Side-chain swaps in a minibinder against a bacterial cupin

The target is a bacterial cupin domain-containing protein, with this sequence: MPRQRQGMTCGKGQPWETSMTGRFTSSSEVRREALPWGTLAWFSSPADTGARSLVVLEVDLKPEAGHAFHKHPSQEEVIYVIEGEVEQWVDQEKRMLVPGDSAFIGPDVVHASFNAGKGDAKLLAILSPAIGEEGYELVDVEGVEPWASIR

Our starting binder has 72 residues: QRAFDPGDPEDQRYLQRYLRRKIRRLARNFTNVEDFRRALRHVERRYGKYFRSSEDARRFFRRALEEFEAAQ

Folding the sequences together gives this model.
């Protein structure tokens, strides 16, 4: 089991529960979750940084891959494109986003991000508030109408 | 940093665990078996290519449907 990079010399208590000063997260040391369609890098979450409000993920999407339609009942989300071209859905509307573009997604609004380019795409996903140990609630609606037919 | 390999047994176990969790979350949206079946076909169309074979994918998703039916 990989260690959660707890290199501090803090006391025996729960470091995340007793400190709110901050921390640095190196991209070479960030916890990465590999998925068939890409990678999630957990730069901020309750589990990784002790965050109570901000969840920050860097999302890599392989060509023709994506994070299919889903929603977060109680959380706002911003998607910011770092690299590549992203077909971004908010509810039933889509827009092609390029590096530097963003989308705001309100609570309980269905959304999805798909790689529209020939190379890898990279985006930042920022959610608030942090919920649960993982940092977000996810309701999957892939295959639920109208989302099943809209794409 | 290793790319997903459909031929790797560990990657297959990870894929199936990921999909079981996804399907469980999806199932919460349904009480009707026919509606769930349609949703599962959509999921299979999208993720079937990551299985070792199309037959393995069909077997996995058939089992998922059967489990939903049994829970009704």
């Amino acid at each position: 089991m990989p260690r959660q990079r707890q290199g501090m010399t803090c006391g025996k208590g729960q470091p995340w529960e007793t400190s709110m000063t901050g921390r640095f997260t190196s991209s070479s040391e960030v916890r990465r979750e590999a998925l068939p369609w890409g990678t999630l890098a957990w730069f901020s979450s309750p589990a990784d940084t002790g965050a109570r409000s901000l969840v920050v993920l860097e999302v890599d999407l392989k060509p023709e891959a994506g994070h299919a339609f889903h929603k977060h009942p109680s959380q706002e989300e911003v998607i910011y494109v770092i690299e590549g071209e992203v077909e971004q859905w908010v509810d039933q509307e889509k827009r092609m986003l390029v590096p530097g573009d963003s989308a705001f997604i309100g609570p309980d609004v269905v959304h999805a991000s798909f790689n529209a380019g020939k190379g890898d795409a990279k985006l930042l996903a920022i959610l608030s508030p942090a919920i649960g140990e993982e940092g977000y609630e996810l309701v999957d609606v892939e295959g639920v109408e109208p989302w099943a037919s809209i794409r | 940093q290793r790319a997903f390999d459909p031929g790797d047994p560990e990657d297959q176990r990870y894929l199936q665990r990921y999909l079981r969790r996804k399907i469980r979350r999806l199932a919460r949206n349904f009480t009707n078996v026919e509606d769930f079946r349609r949703a599962l076909r959509h999921v299979e169309r999208r993720y079937g290519k990551y299985f070792r074979s199309s037959e393995d994918a069909r077997r996995f998703f058939r089992r998922a449907l059967e489990e939903f039916e049994a829970a009704q």

All structures and binding effects here are computed estimates, and none has been checked by experiment.

The first mutant carries Val43→His and Arg46→Tyr in the binder's second helix, and it is a predicted loss against the start, our baseline. Arg46 forms a salt bridge with target Glu142, which Val43 just grazes. After the swaps the binder cannot be placed with confidence. Losing the charge pair is a plausible cause, but either swap could contribute.

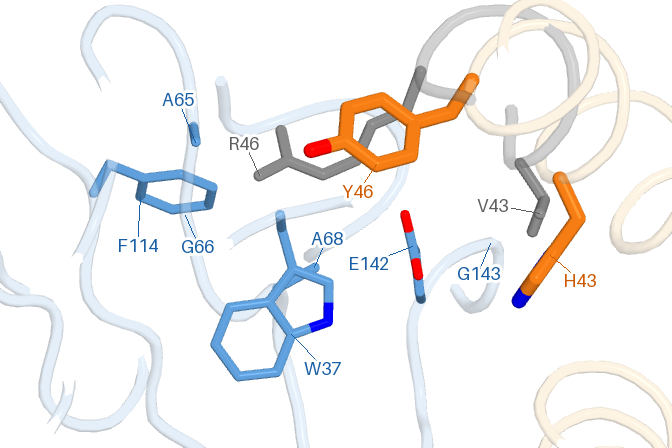
Val43→His and Arg46→Tyr near target Ala68 and Glu142, with old side chains in gray, new ones in orange and target residues in blue. Each close-up shows one of several predicted models, with close polar atoms joined by dashes; the text goes by what most predictions agree on, which may be fewer bonds.

Ala39→Met, in the same helix, is predicted to be tolerated, with no real change. Either side chain rests against target Gly143. Binder Leu26 and Tyr47 pick up contact with target Glu142, but this brings no net benefit, so we keep alanine.

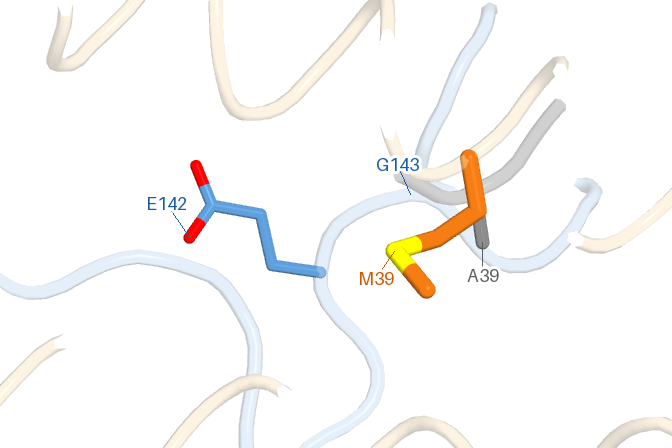
Ala39→Met beside target Glu142 and Gly143.

In the first helix, Tyr14→Phe with Arg28→Val gives a predicted gain. Tyr14 hydrogen-bonds to target Glu33 and lies against Ala34 and Leu35, whereas phenylalanine, lacking the hydroxyl, only brushes Ala34. Arg28 has no lasting partner, and valine lightly meets target Val139. Binder Arg25 also gains a salt bridge to target Glu134 and a backbone hydrogen bond to Asp140, so the benefit may be indirect. Both swaps enter the baseline.

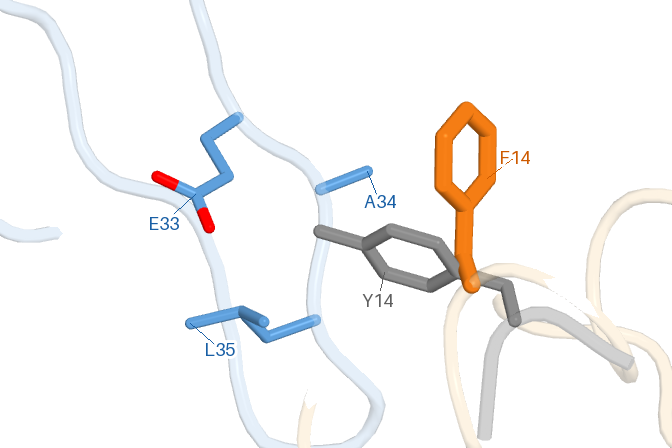
Tyr14→Phe beside target Glu33, Ala34 and Leu35.

Next come Tyr18→Gly in the first helix and Arg46→His in the second, together predicted to be damaging. Tyr18 lies against target Leu35 and Trp37 and hydrogen-bonds to the latter, while Arg46 bonds to the target's Gly66 backbone and pairs with Glu142. The mutant has no reliable bound arrangement. Glycine removes the ring and tends to loosen helices, and histidine is shorter than arginine and mostly neutral, so either could be responsible.

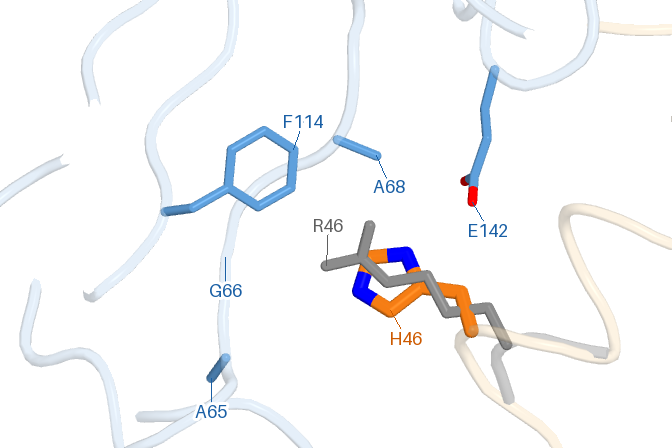
Arg46→His near target Gly66, Ala68 and Glu142.

Leu26→Gln, alone in the first helix, is a predicted loss. Leucine sits against target Asp140 and Val141, and glutamine keeps only Asp140. Neighboring binder Arg25 also loses its salt bridge to target Glu134 and its backbone bond to Asp140. A polar amide appears to suit this spot less well than leucine's hydrocarbon.

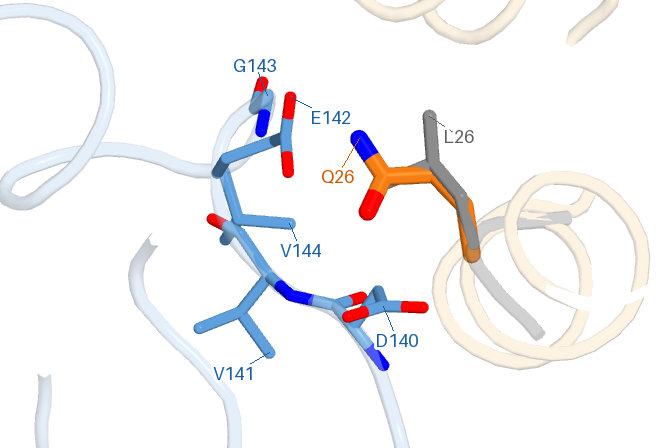
Leu26→Gln beside target Asp140, Val141 and Glu142.

One residue earlier, Arg25→Tyr is predicted to be damaging. The arginine pairs with target Glu134, leans on Leu138 and shares a backbone hydrogen bond with Asp140. With tyrosine, the modeled complex becomes too uncertain to read. A stiff, neutral ring is probably a poor substitute for a flexible chain with a charged tip.

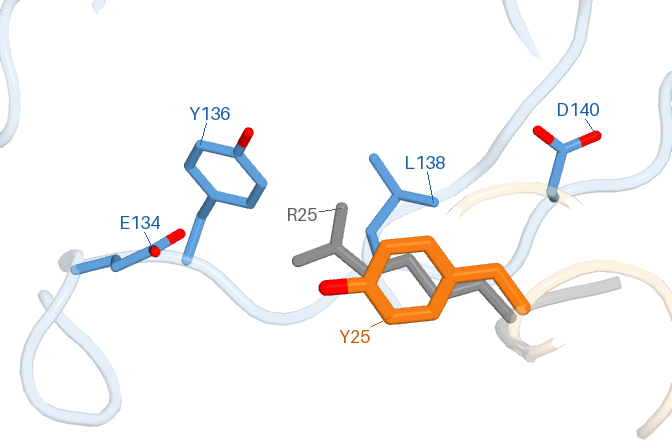
Arg25→Tyr among target Glu134, Tyr136, Leu138 and Asp140.

Lys22→Glu reverses a charge in the first helix, and the predicted loss is large. Lysine nestles against target Asp140 and Glu142, forming salt bridges with them. The mutant yields no trustworthy placement, most likely because an acid facing these acids turns attraction into repulsion.

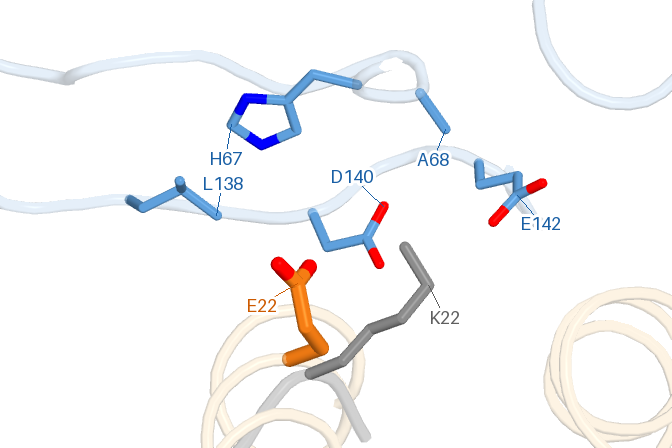
Lys22→Glu near target Leu138, Asp140 and Glu142.

Now take Arg37→Glu with Arg38→Lys in the second helix, a large predicted gain. Neither position holds a steady contact with the target, before or after. Elsewhere, target Pro36 meets binder Phe14 and parts from Leu15 and Tyr50. These contacts do not explain the gain, although a change in helix stability or overall charge is conceivable. We carry both swaps forward.

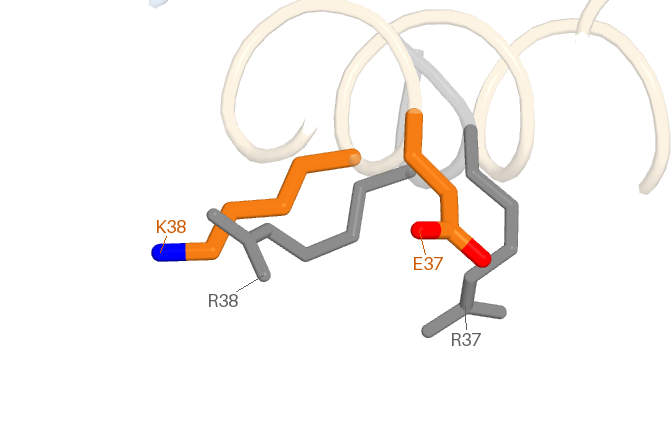
Arg37→Glu and Arg38→Lys, with no target residue close enough to draw.

Combining Arg25→Ala in the first helix with Ala39→Met in the second is predicted to be strongly damaging. Ala25 keeps the backbone bond to target Asp140 and touches Leu138 and Val139, but cannot pair with Glu134. Position 39 loses target Gly143, and the whole binder shifts. Since Ala39→Met is tolerated in the starting design, suspicion falls on the missing arginine, though methionine may behave differently in this baseline.

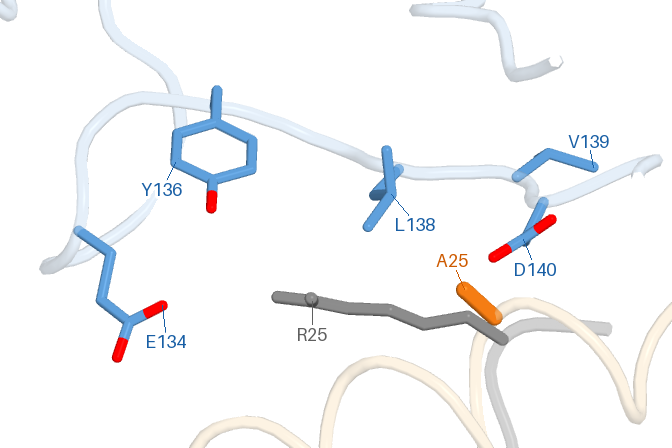
Arg25→Ala near target Glu134, Leu138, Val139 and Asp140.

Phe14→Met and Arg21→His, both in the first helix, amount to a predicted loss. In this baseline Phe14 covers target Ala34, Leu35 and Pro36, and methionine gives up Pro36, which binder Phe4, Leu15 and Tyr50 take over. Arg21 has a salt bridge with target Glu33, while histidine finds no stable partner. That lost pairing may matter, but the swaps are not separated here.

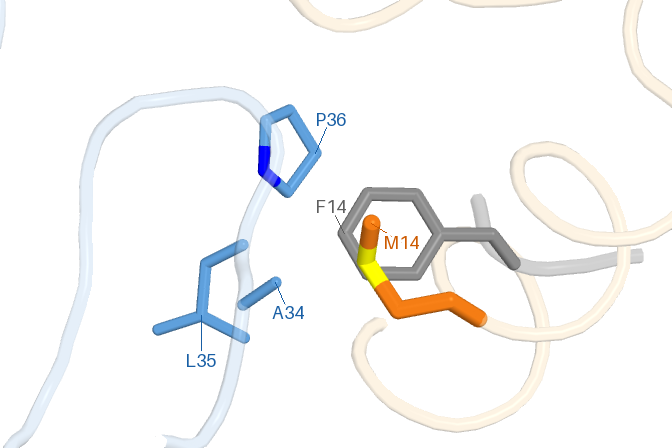
Phe14→Met beside target Ala34, Leu35 and Pro36.

Phe14→Ile by itself is predicted to be advantageous. Isoleucine keeps target Ala34 and Leu35 and releases Pro36, against which binder Phe4, Leu15 and Tyr50 now settle. Perhaps the smaller side chain makes room for them. The previous mutant shows the same rearrangement, so its loss probably reflects either methionine's different shape or the swap at position 21. Ile14 joins the baseline.

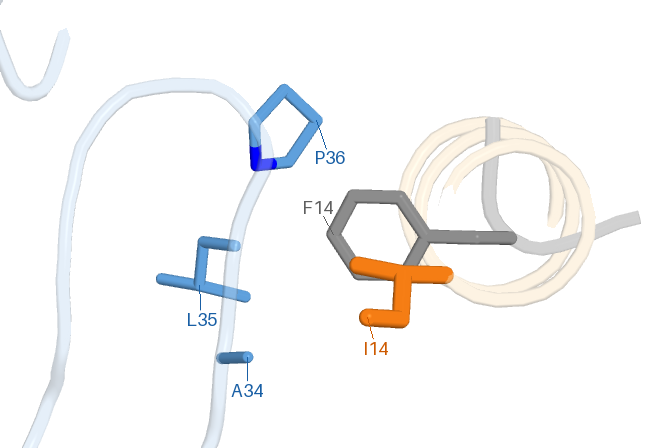
Phe14→Ile beside target Ala34, Leu35 and Pro36.

With Arg21→Asn in the first helix and Phe30→Ile in the loop after it, we see a large predicted loss. Asparagine drops the salt bridge to target Glu33, while isoleucine preserves phenylalanine's contact with target Val144. Binder Arg25 also switches its salt bridge from target Glu134 to Asp140 and loses its backbone bond. A disturbed charge network is one reading, though the smaller loop residue may cost something too.

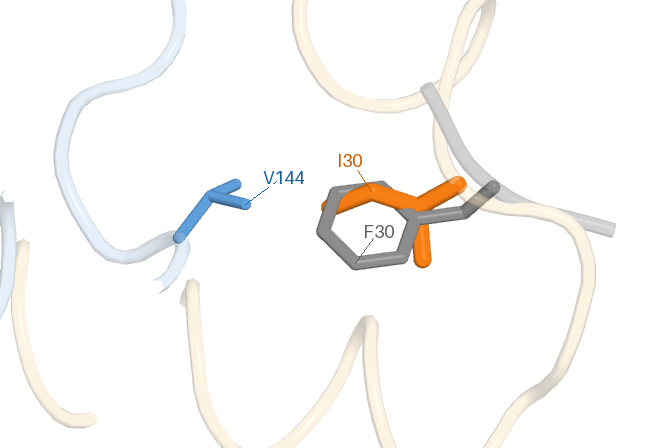
Phe30→Ile beside target Val144.

His42→Met, in the second helix, is predicted to be very damaging. Histidine fits against target Glu142, Gly143 and Ala148, and methionine keeps all but Gly143. The visible change is small for such an effect. Possibly a flat, polar ring suits the exposed backbone around glycine better than a flexible, nonpolar chain does.

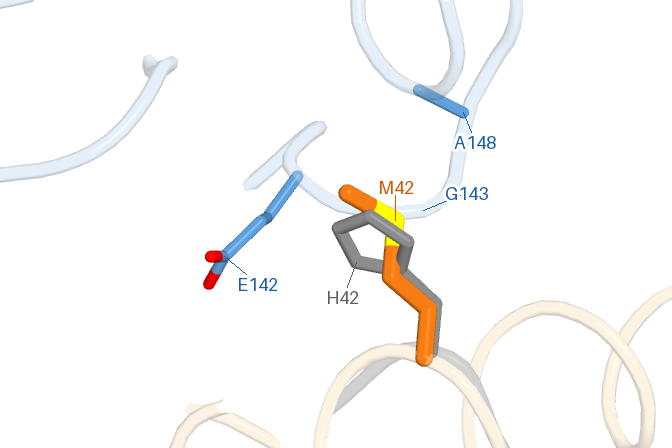
His42→Met near target Glu142, Gly143 and Ala148.

Back in the first helix, Leu26→Ile brings a predicted loss. Isoleucine stays on target Asp140 but trades Val141 for Glu142, and binder Val28 comes away from target Val139. Both glutamine and isoleucine miss target Val141, which suggests that leucine's shape matters and that being hydrophobic is not enough.

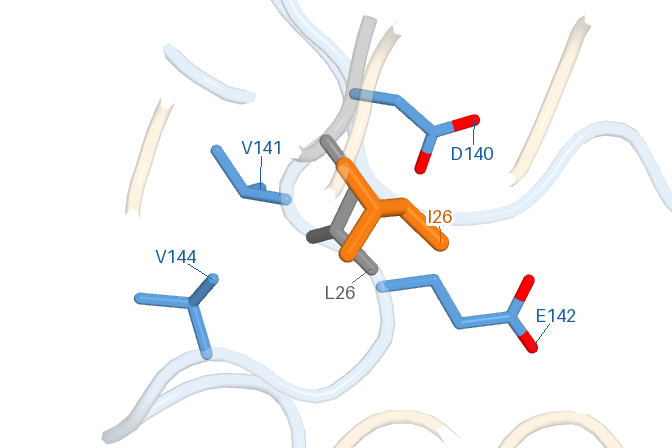
Leu26→Ile near target Asp140, Val141 and Glu142.

Arg21→Glu and Arg25→Met, a helical turn apart, produce a large predicted loss. Glu21 has no lasting contact where arginine pairs with target Glu33. Met25 retains target Leu138 and the backbone bond to Asp140, but forfeits the salt bridge to Glu134. Nonpolar contact apparently cannot make up for a less positive helix facing this acidic surface.

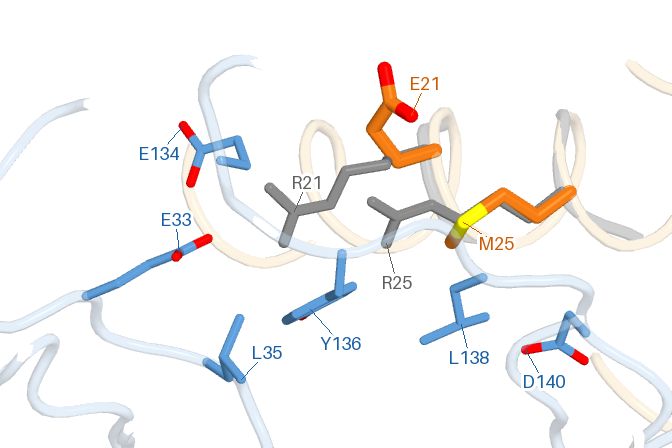
Arg21→Glu and Arg25→Met near target Glu33, Glu134, Leu138 and Asp140.

Earlier in that helix, Ile14→Leu with Arg17→Tyr is predicted to be highly damaging. Leucine loses isoleucine's hold on target Ala34 and Leu35, and tyrosine lacks even Arg17's glancing contact with Ala34. This part of the helix seems to fit the target strand less closely, though we cannot assign that to one swap.

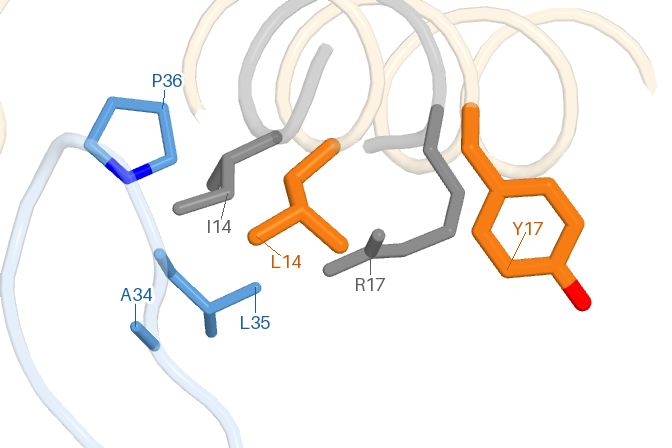
Ile14→Leu and Arg17→Tyr near target Ala34, Leu35 and Pro36.

Val43→His returns on its own in the second helix and is a predicted loss. Histidine presses on target Glu142, which valine hardly reaches, while binder Lys22 loses its close packing against that residue. The ring may crowd a site that the lysine uses better.

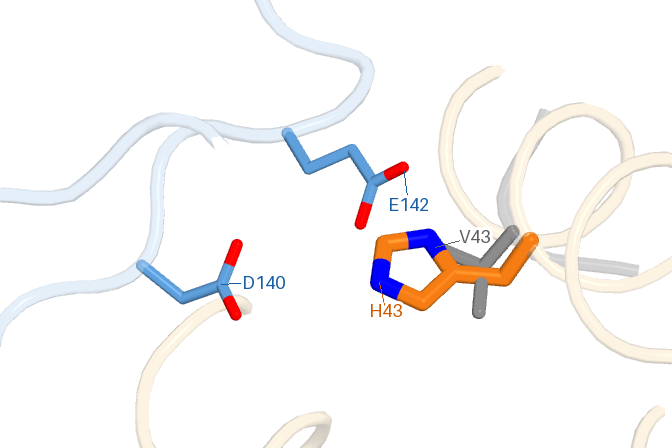
Val43→His near target Asp140 and Glu142.

For Arg25→Met in the first helix with Tyr50→Phe in the second, the predicted loss is large. Methionine again keeps target Leu138 and the Asp140 backbone bond without pairing with Glu134. Phe50 rests on target Pro36 as tyrosine does, and binder Ile14 slips off target Leu35. Every mutant lacking Arg25 fares poorly, which points to its charge, although tyrosine's hydroxyl is not tested separately.

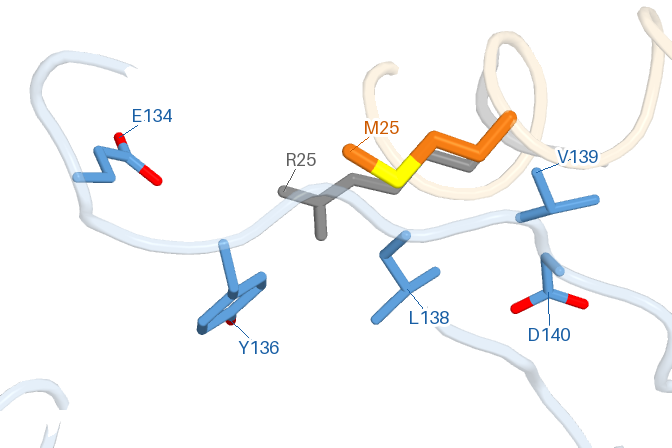
Arg25→Met near target Glu134, Leu138 and Asp140.

Gln12→Asn and Leu15→Val shorten side chains in the first helix and are predicted to be tolerated, with essentially no change. Position 12 has no steady target contact in either form, and valine reaches target Pro36 as leucine does. The baseline stays as it is.

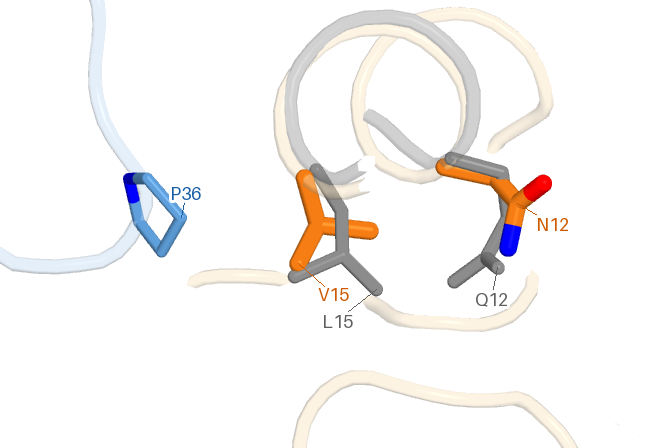
Gln12→Asn and Leu15→Val, shown with target Pro36.

The best design overall, a large predicted gain over the start, carries Tyr14→Ile, Arg28→Val, Arg37→Glu and Arg38→Lys: QRAFDPGDPEDQRILQRYLRRKIRRLAVNFTNVEDFEKALRHVERRYGKYFRSSEDARRFFRRALEEFEAAQ

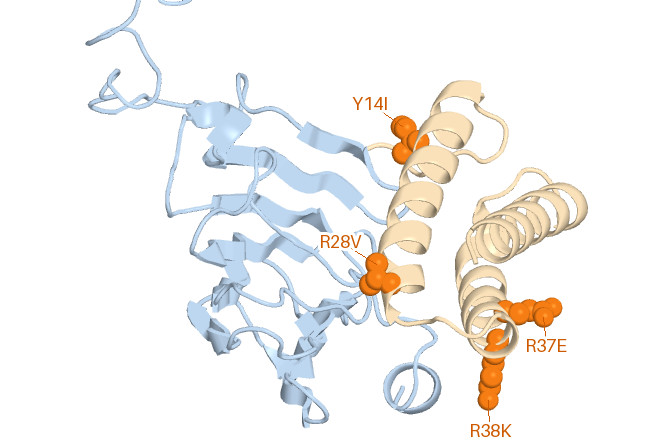
The final complex, with the target in pale blue, the binder in pale orange and side chains that differ from the start as orange spheres.

So what does this target want from a binder? Above all, the predictions favor positive side chains facing its acids: Arg21 for target Glu33, Lys22 for target Asp140 and Glu142, Arg25 for target Glu134, and Arg46 for target Glu142. Single swaps support Lys22 and Arg25 directly, while the case for Arg21 and Arg46 rests on paired swaps.

Around those charges, the predictions favor particular shapes. Isoleucine suits binder position 14 against target Ala34 and Leu35, leucine suits position 26 against target Val141, and histidine suits position 42 against target Gly143. Binder Tyr18 offers a ring and a hydrogen bond to target Trp37, though its contribution is not isolated. Binder positions 15 and 39 allow some latitude, and Glu37 with Lys38 is favored as a pair without any steady target contact.

The predictions argue against putting an acid at binder position 22, stripping the charge from 25, replacing the ring at 42 with methionine, or enlarging Val43 to histidine. Even a swap as modest as leucine to isoleucine at position 26 carries a predicted cost.